Biochemist: The target is a DUF309 domain-containing protein from Campylobacterales: MNLQETLNIFIKDLEERRFYDAHEDMEAYWHTIRKTDHPLKNLCKGFINGATAFELIRLERYDAAGRVWKTYEKYLLLLDEDIEAYPLFMKAYNILYSLYQKHQDILK

The starting antibody Fv, with heavy (H:) and light (L:) chains each numbered sequentially, is: VH: EVQLLESGGGLVQPGGSLRLTCATSGFMNVLKEVSWVRQAPGKGLEWVSSYDIKSDKPYYADSVKGRFTISRDNSKSTLSLHMNSLRAEDSALYFCAKLSISKKSDNSSDSWGQGTLVTVSS VL: DIQMTQSPSTLSASVGDRVTITCRASQSISNYLAWYQQKPGKAPKLLIYTASNLASGVPSRFSGSGSGTEFTLTISSLQPDDFATYYCQHYDNFRLTFGQGTKVEIK

Folding the sequences together gives this model.
Amino acid sequence: MNLQETLNIFIKDLEERRFYDAHEDMEAYWHTIRKTDHPLKNLCKGFINGATAFELIRLERYDAAGRVWKTYEKYLLLLDEDIEAYPLFMKAYNILYSLYQKHQDILK
Amino acid sequence: EVQLLESGGGLVQPGGSLRLTCATSGFMNVLKEVSWVRQAPGKGLEWVSSYDIKSDKPYYADSVKGRFTISRDNSKSTLSLHMNSLRAEDSALYFCAKLSISKKSDNSSDSWGQGTLVTVSS
Amino acid sequence: DIQMTQSPSTLSASVGDRVTITCRASQSISNYLAWYQQKPGKAPKLLIYTASNLASGVPSRFSGSGSGTEFTLTISSLQPDDFATYYCQHYDNFRLTFGQGTKVEIK
Repeated sequence: MNLQETLNIFIKDLEERRFYDAHEDMEAYWHTIRKTDHPLKNLCKGFINGATAFELIRLERYDAAGRVWKTYEKYLLLLDEDIEAYPLFMKAYNILYSLYQKHQDILK
Repeated sequence: EVQLLESGGGLVQPGGSLRLTCATSGFMNVLKEVSWVRQAPGKGLEWVSSYDIKSDKPYYADSVKGRFTISRDNSKSTLSLHMNSLRAEDSALYFCAKLSISKKSDNSSDSWGQGTLVTVSS
Repeated sequence: DIQMTQSPSTLSASVGDRVTITCRASQSISNYLAWYQQKPGKAPKLLIYTASNLASGVPSRFSGSGSGTEFTLTISSLQPDDFATYYCQHYDNFRLTFGQGTKVEIK
């Protein structure tokens, strides 16, 4: 599955609040690039952590959720307009930002 | 679609100080930069300062260097412009904006706040 | 210091006119130039980036050209919505310089 197909599925998972599936779907793509110098490997890792934070909130593991969310926030620096599939990454970002606003006291 | 909102404008005497704040609708790491641009009544646009979020580095126009400083509050997604030793010529409407200011990452869109008015008068 | 000089300072035109505004840099700036539109009481709005690229949502009657020291903004057929003040802006790695502006008025 290519990056665009992966991001479309990831976005759908986030919209449906299937955070474990979102983690798994992006992680499957990330494993194909994680041992390479692929320019997007750390950004993809960031989005895995972003989805994981909300699964950890569902499991009431709030300290762990906060830690993985900080990793997501760090890797957002890689979200540049000239990257492959930028509009889809931005759509995923906007969904995660909306979820973050509802959980700010946990994810600060 | 980033939203920006300035606050902290007001009336101040010459030599005084004022703190403007730019609140952003998203994480600052996604913005890449925030700029302050001012406009005196009936006059043109004047760049005041910019902040490179990736390098954590401020830039200032010569007219304000040494008097104005930028600070970042990561916990509130805000950037502040601390203005000291204010002069009459600093009176203006102050905008915070996301602009195209890096040669590496040009942006096909911009975002501006509504502006906050600063009046320096005795 | 790079200075940006616009001409004319004020321009009177009618709906349907072709309008050209020029911006000169005091030294070569390659194509690192943007154009903005501002209406009274409002924040500026990006029209052109990188000298010649149309910003998102900008009508195709706007165009930009030039490189080095001389740049133009052209409105091919002026519309009522285009009466505004226009600014050129040079940028160089987080440092900016605006031109003084050109006001386009109804004739």

Structural biologist: Every complex we discuss is modeled, and every binding outcome is a prediction rather than a measurement.

Biochemist: Is the first step, H:F27H/H:N29R/H:S108A, tolerated without loss of affinity?

Structural biologist: No, predicted affinity falls sharply, so the start remains our reference. There, H:Phe27 in CDR-H1 nestles among the target's Trp69, Glu73, Leu76, Tyr93, Tyr97 and Tyr100, while H:Asn29 hydrogen-bonds to the Glu73 backbone. H:Ser108 has no stable partner. The mutant has no reliable pose; polar histidine may suit that largely aromatic pocket poorly.

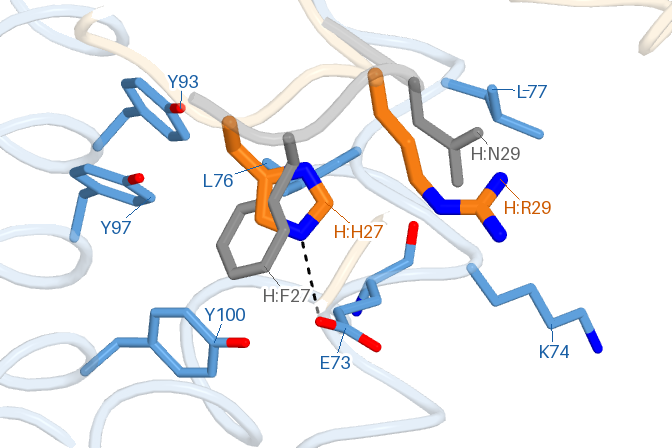
H:F27H/H:N29R, with old side chains gray, new ones orange, and target residues including Glu73, Leu76 and Tyr93 blue. These views use one predicted model apiece and draw its polar contacts as dashes; only those that persist from model to model count as bonds in the text.

Biochemist: Is H:V30L/H:K32R/H:S108G an upgrade?

Structural biologist: No, it's a large predicted downgrade, with no convincing placement. H:Val30 normally rests against target Leu76, Leu79 and Tyr93, and H:Lys32 forms a salt bridge with Asp80. Both replacements keep the chemistry but add bulk, possibly too much.

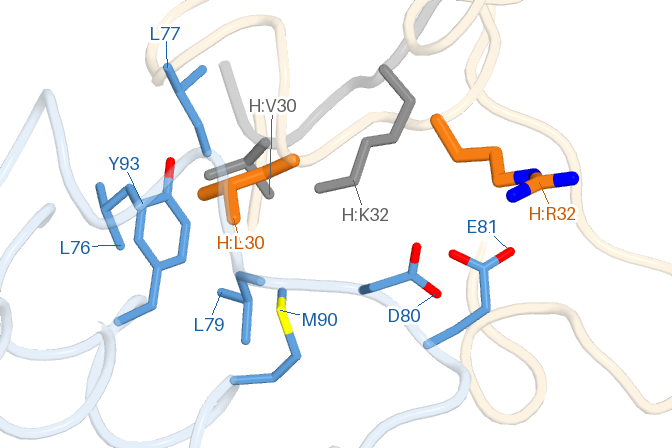
H:V30L/H:K32R beside target Leu76, Leu79, Asp80 and Tyr93.

Biochemist: Does H:N29Q/H:V34I improve binding?

Structural biologist: Yes, predicted binding improves greatly, making this the reference. H:Gln29 keeps asparagine's bond to the target's Glu73 backbone and its packing against Leu77 and Leu76. H:Ile34, like the valine, makes no lasting contact. Elsewhere, H:Lys54 gains hydrogen bonds to the Leu77 and Leu79 backbones and H:Ser102 to Asp82, while H:Lys32 releases Leu79 and H:Asn107 releases Glu81. Either mutation might be resettling the loops.

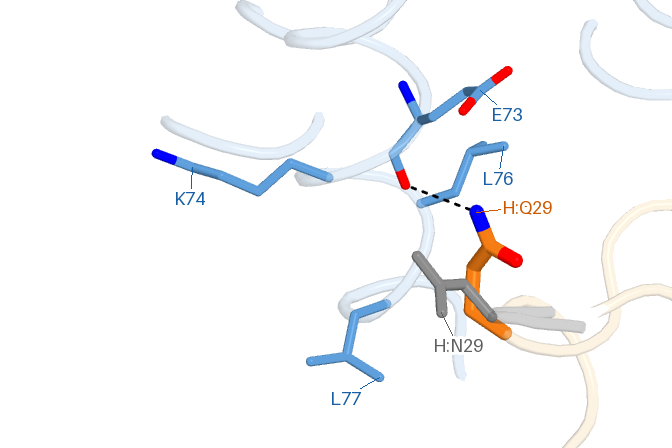
H:N29Q beside target Glu73, Leu76 and Leu77.

Biochemist: Is H:P58T/H:I101T tolerated?

Structural biologist: No, much of the computed affinity is lost. Neither position engages the target before or after, yet H:Lys54 loses its bonds to the target backbone, suggesting an indirect effect on loop shape.

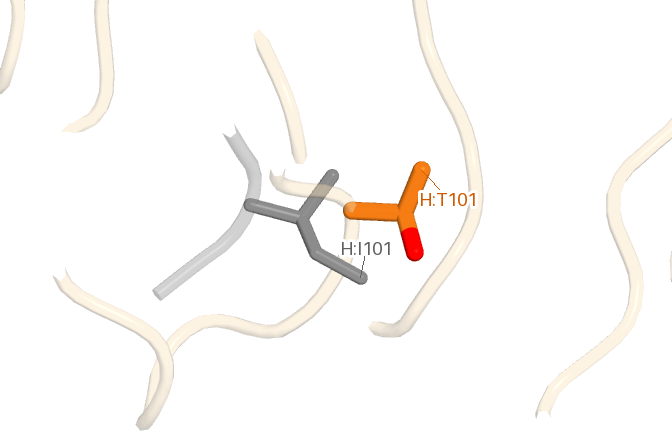
H:I101T, with the old binder overlaid on the new pose and no target residue nearby.

Biochemist: Is H:G26N/H:N107H an upgrade over the reference?

Structural biologist: No, it's a steep downgrade in the prediction. H:Gly26 only grazes target Tyr93 and Tyr97, whereas asparagine packs against Tyr93 and hydrogen-bonds to it. H:His107 brushes Tyr86 and Pro87, as its predecessor does. However, H:Lys54 again loses its backbone bonds, which may outweigh the new contact.

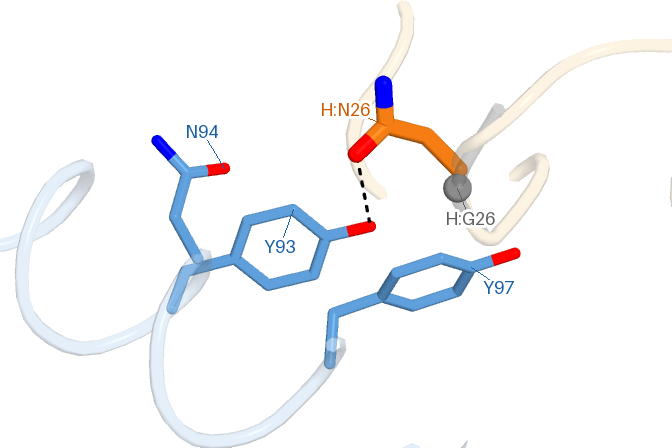
H:G26N beside target Tyr93, Asn94 and Tyr97.

Biochemist: Does H:K54H/H:N107D help binding?

Structural biologist: No, modeled binding is far worse, and the pose becomes uncertain. Histidine probably lacks the reach of H:Lys54 toward the target's Leu77 and Leu79 backbones. Aspartate also puts a negative charge where H:Asn107 skims Tyr86 and Pro87.

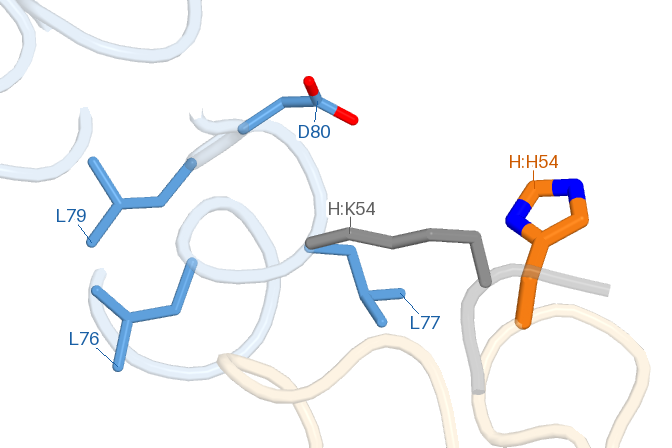
H:K54H beside target Leu77, Leu79 and Asp80.

Biochemist: Does affinity survive H:G26T/H:K32T?

Structural biologist: No, it's predicted to drop heavily. H:Thr26 adds packing and a hydrogen bond to target Tyr93, while H:Thr32 gives up lysine's faint contact with Asp80 and Asp82. Losing glycine's flexibility, or a positive charge near those acids, could be the cost.

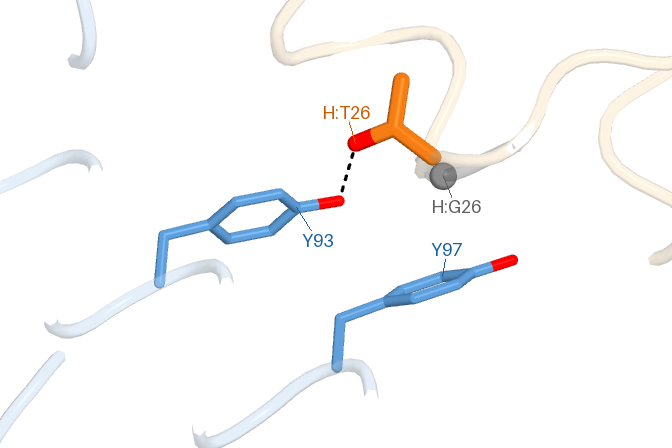
H:G26T beside target Tyr93 and Tyr97.

Biochemist: Would H:S102D/H:K104Y be an upgrade?

Structural biologist: No, a major downgrade is expected. In CDR-H3, H:Ser102 hydrogen-bonds to target Asp82 and H:Lys104 lies against it. The new aspartate loses contact and the tyrosine hardly reaches. Making this loop more negative plausibly pushes it from the acidic patch.

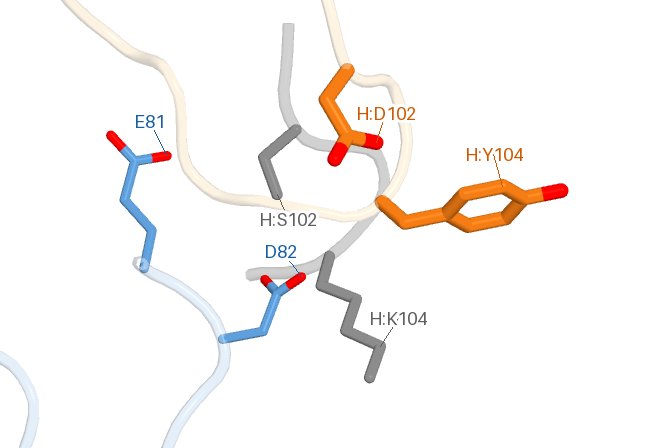
H:S102D/H:K104Y beside target Glu81 and Asp82.

Biochemist: Does H:S55K/L:A55Q improve binding?

Structural biologist: Yes, predicted binding improves, and this becomes the reference. Neither site, in CDR-H2 or CDR-L2, touches the target consistently before or after, so the contacts don't explain the gain.

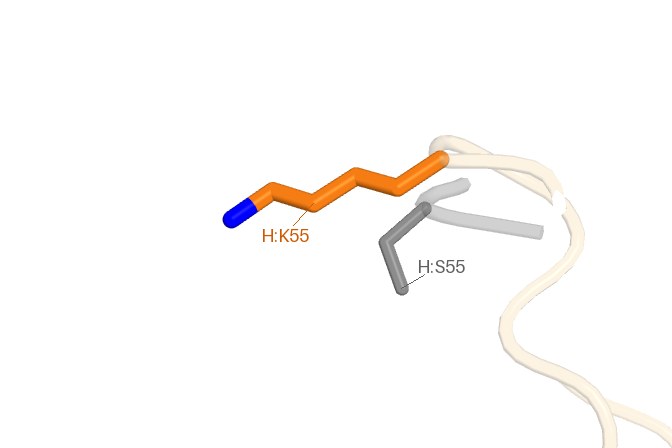
H:S55K, with no target residue close enough to show.

Biochemist: Can the design tolerate H:E33G/H:I101T?

Structural biologist: No, computed affinity drops steeply and no dependable pose emerges. Neither H:Glu33 nor H:Ile101 holds the target in the reference, so any role in supporting the loops is conjecture.

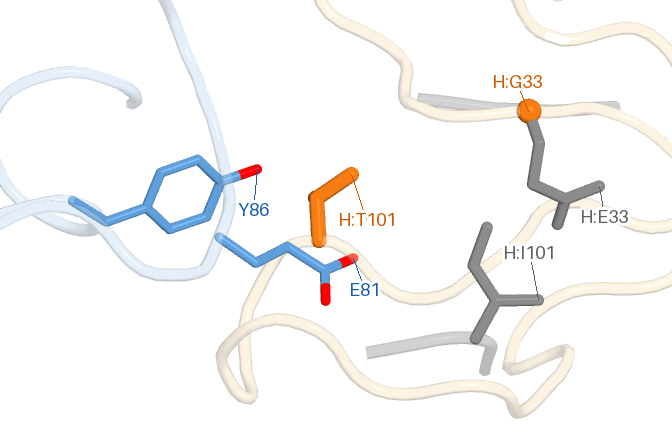
H:E33G/H:I101T overlaid on the earlier pose, with target Glu81 and Tyr86.

Biochemist: Is H:F27V/H:K54Y an upgrade?

Structural biologist: No, it's a severe predicted downgrade, without a trustworthy pose. Valine probably underfills the target pocket around H:Phe27, and tyrosine lacks the flexible amine that H:Lys54 offers the Leu77 and Leu79 backbones. Either could be responsible.

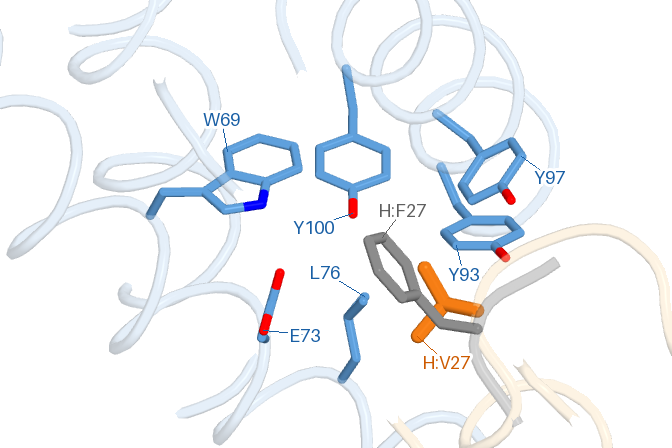
H:F27V overlaid on the earlier pose, among target Trp69, Tyr93, Tyr97 and Tyr100.

Biochemist: Does H:G26L/H:K104L strengthen binding?

Structural biologist: No, modeled binding is much weaker, and the placement is unresolved. Leucine adds bulk where H:Gly26 just reaches target Tyr93 and Tyr97, and removes the charge of H:Lys104 beside Asp82, where a greasy side chain seems ill suited.

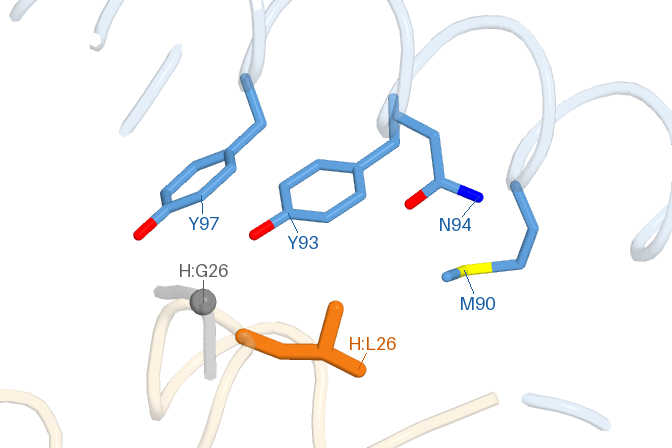
H:G26L beside target Met90, Tyr93 and Tyr97.

Biochemist: Is H:F27W/H:K98L tolerated?

Structural biologist: No, the predicted loss is large. H:Trp27 stays in the pocket and keeps its backbone bond to target Tyr93, but no longer packs against that ring, and H:Gln29 slips off Leu76. H:Leu98 forfeits lysine's salt bridge with Glu81. New links from H:Lys76 to Glu73 and H:Ser100 to Glu81 apparently don't compensate.

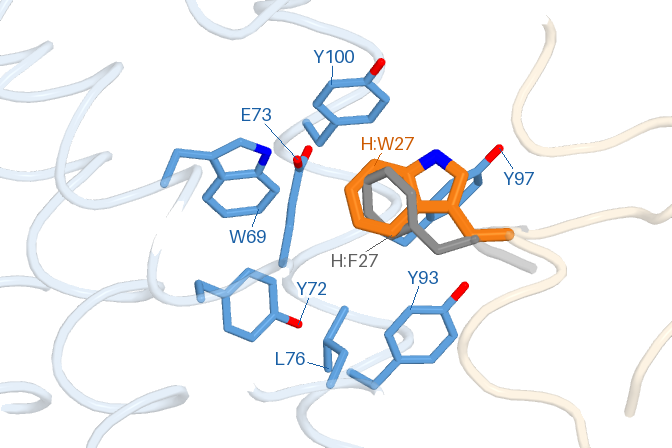
H:F27W among target Trp69, Leu76, Tyr93 and Tyr100.

Biochemist: Is H:L31I/H:I101T/L:Y91T an upgrade?

Structural biologist: No, it's predicted to be far worse, with no settled pose. None of the original residues has a steady target partner, so contacts offer no explanation. H:I101T recurs in losing steps, which makes it suspect, but it never appears alone.

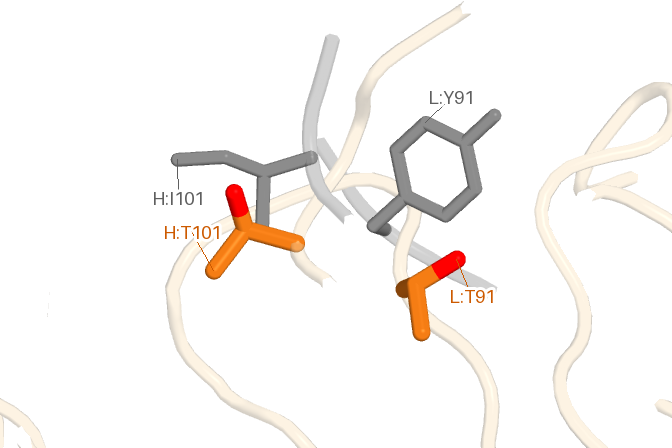
H:I101T/L:Y91T, with no target residue in range.

Biochemist: Does H:P58T/H:S108T/L:Y91T improve binding?

Structural biologist: Yes, computed binding improves, and this is the new reference. Where H:Ser108 merely brushes target Glu81, threonine hydrogen-bonds to it and packs against both Glu81 and Tyr86, perhaps helped by its extra methyl. Framework H:Lys76 gains packing and a salt bridge with Glu73. The other mutated sites stay out of contact. No mutation earns sole credit, but H:P58T and L:Y91T are acceptable here, which deepens the suspicion of H:I101T.

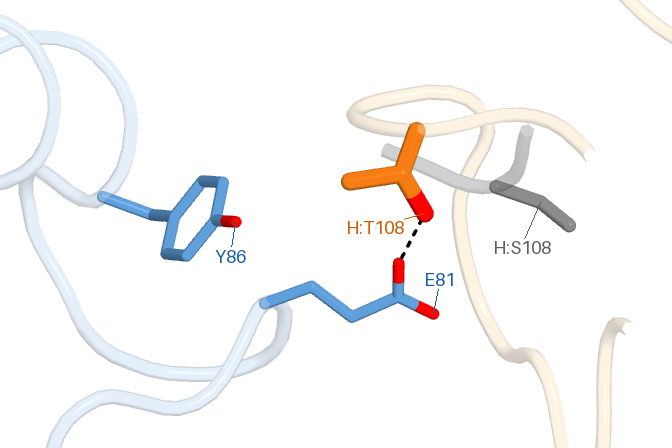
H:S108T beside target Glu81 and Tyr86.

Biochemist: Does affinity hold with H:F27I/H:Q29L/H:V30F?

Structural biologist: No, predicted affinity plunges, and the complex has no clear arrangement. The original residues together cover target Leu76 and its neighbors. The replacements are all hydrophobic, so this patch seems to need particular shapes as well as nonpolar surface.

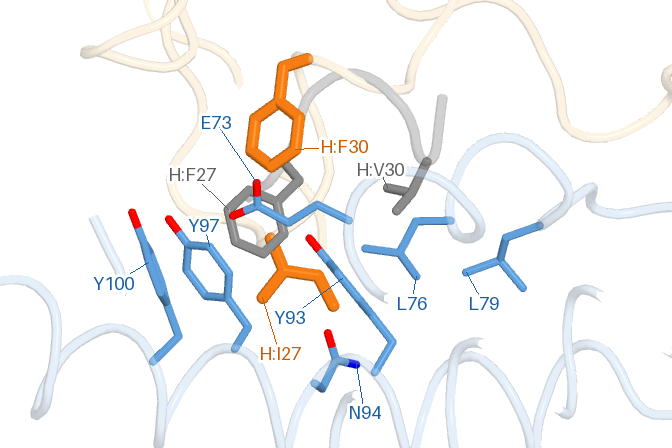
H:F27I/H:V30F overlaid on the earlier pose, with target Leu76, Leu79 and Tyr93.

Biochemist: Is H:I34L/H:N107G an upgrade?

Structural biologist: No, it's a predicted downgrade. In this reference, H:Asn107 hydrogen-bonds to the target's Glu81 backbone and leans on Tyr86. Glycine does neither, which may explain the decline, although H:I34L, out of contact before and after, could act indirectly.

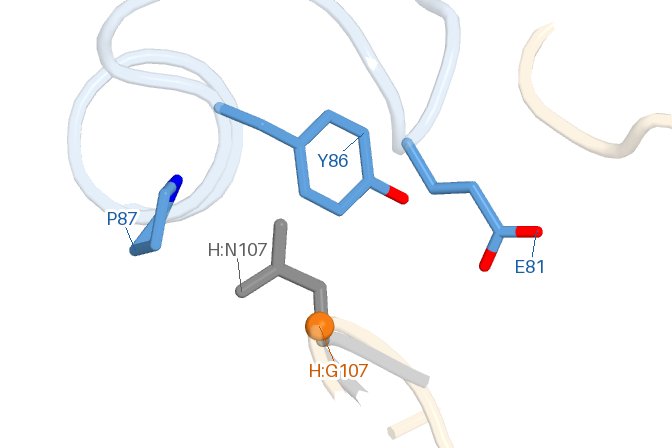
H:N107G beside target Glu81, Tyr86 and Pro87.

Biochemist: Does H:F27G/H:N107D improve binding?

Structural biologist: No, expected binding is far worse, with no credible pose. Glycine would leave the H:Phe27 pocket empty, and aspartate in place of H:Asn107 may repel target Glu81.

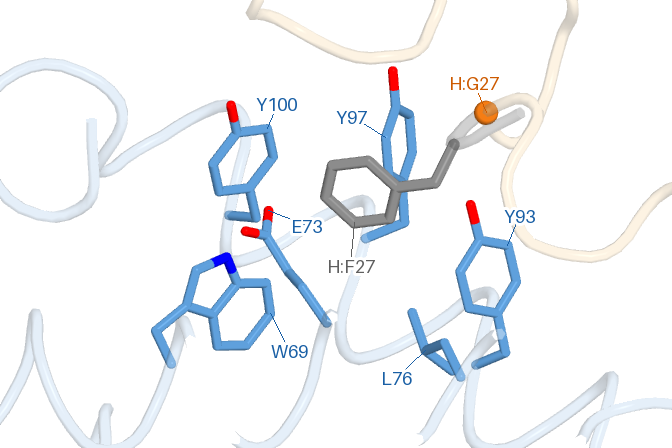
H:F27G among target Trp69, Tyr93, Tyr97 and Tyr100.

Biochemist: Which design is best overall?

Structural biologist: The one carrying H:N29Q/H:V34I/H:S55K/H:P58T/H:S108T/L:A55Q/L:Y91T. It has a confidently modeled interface and is predicted to bind far better than the start: VH: EVQLLESGGGLVQPGGSLRLTCATSGFMQVLKEISWVRQAPGKGLEWVSSYDIKKDKTYYADSVKGRFTISRDNSKSTLSLHMNSLRAEDSALYFCAKLSISKKSDNTSDSWGQGTLVTVSS VL: DIQMTQSPSTLSASVGDRVTITCRASQSISNYLAWYQQKPGKAPKLLIYTASNLQSGVPSRFSGSGSGTEFTLTISSLQPDDFATYYCQHTDNFRLTFGQGTKVEIK

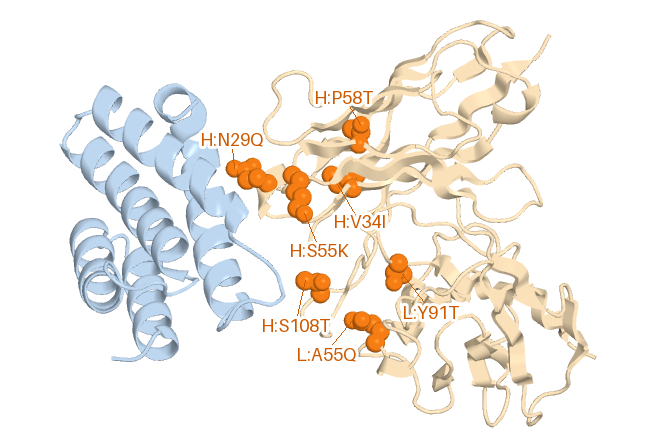
The whole final complex, with the target pale blue, the binder pale orange and mutated side chains as orange spheres.

Biochemist: So what does this target want from a binder?

Structural biologist: The predictions favor a heavy-chain interface built around H:Phe27 in the target's aromatic pocket, with compact H:Val30 against Leu76, Leu79 and Tyr93. Long polar side chains, H:Gln29 and H:Lys54, reach the target backbone, and H:Lys76 pairs with Glu73. Small, neutral hydrogen bonders, H:Asn107 and H:Thr108, suit Glu81 and Tyr86.

Because the mutations come in groups, the cautions are tentative. The predictions favor keeping H:Gly26 and H:Ile101, and argue against replacing H:Phe27 or H:Lys54, enlarging H:Val30, or making CDR-H3 more negative near target Glu81 and Asp82.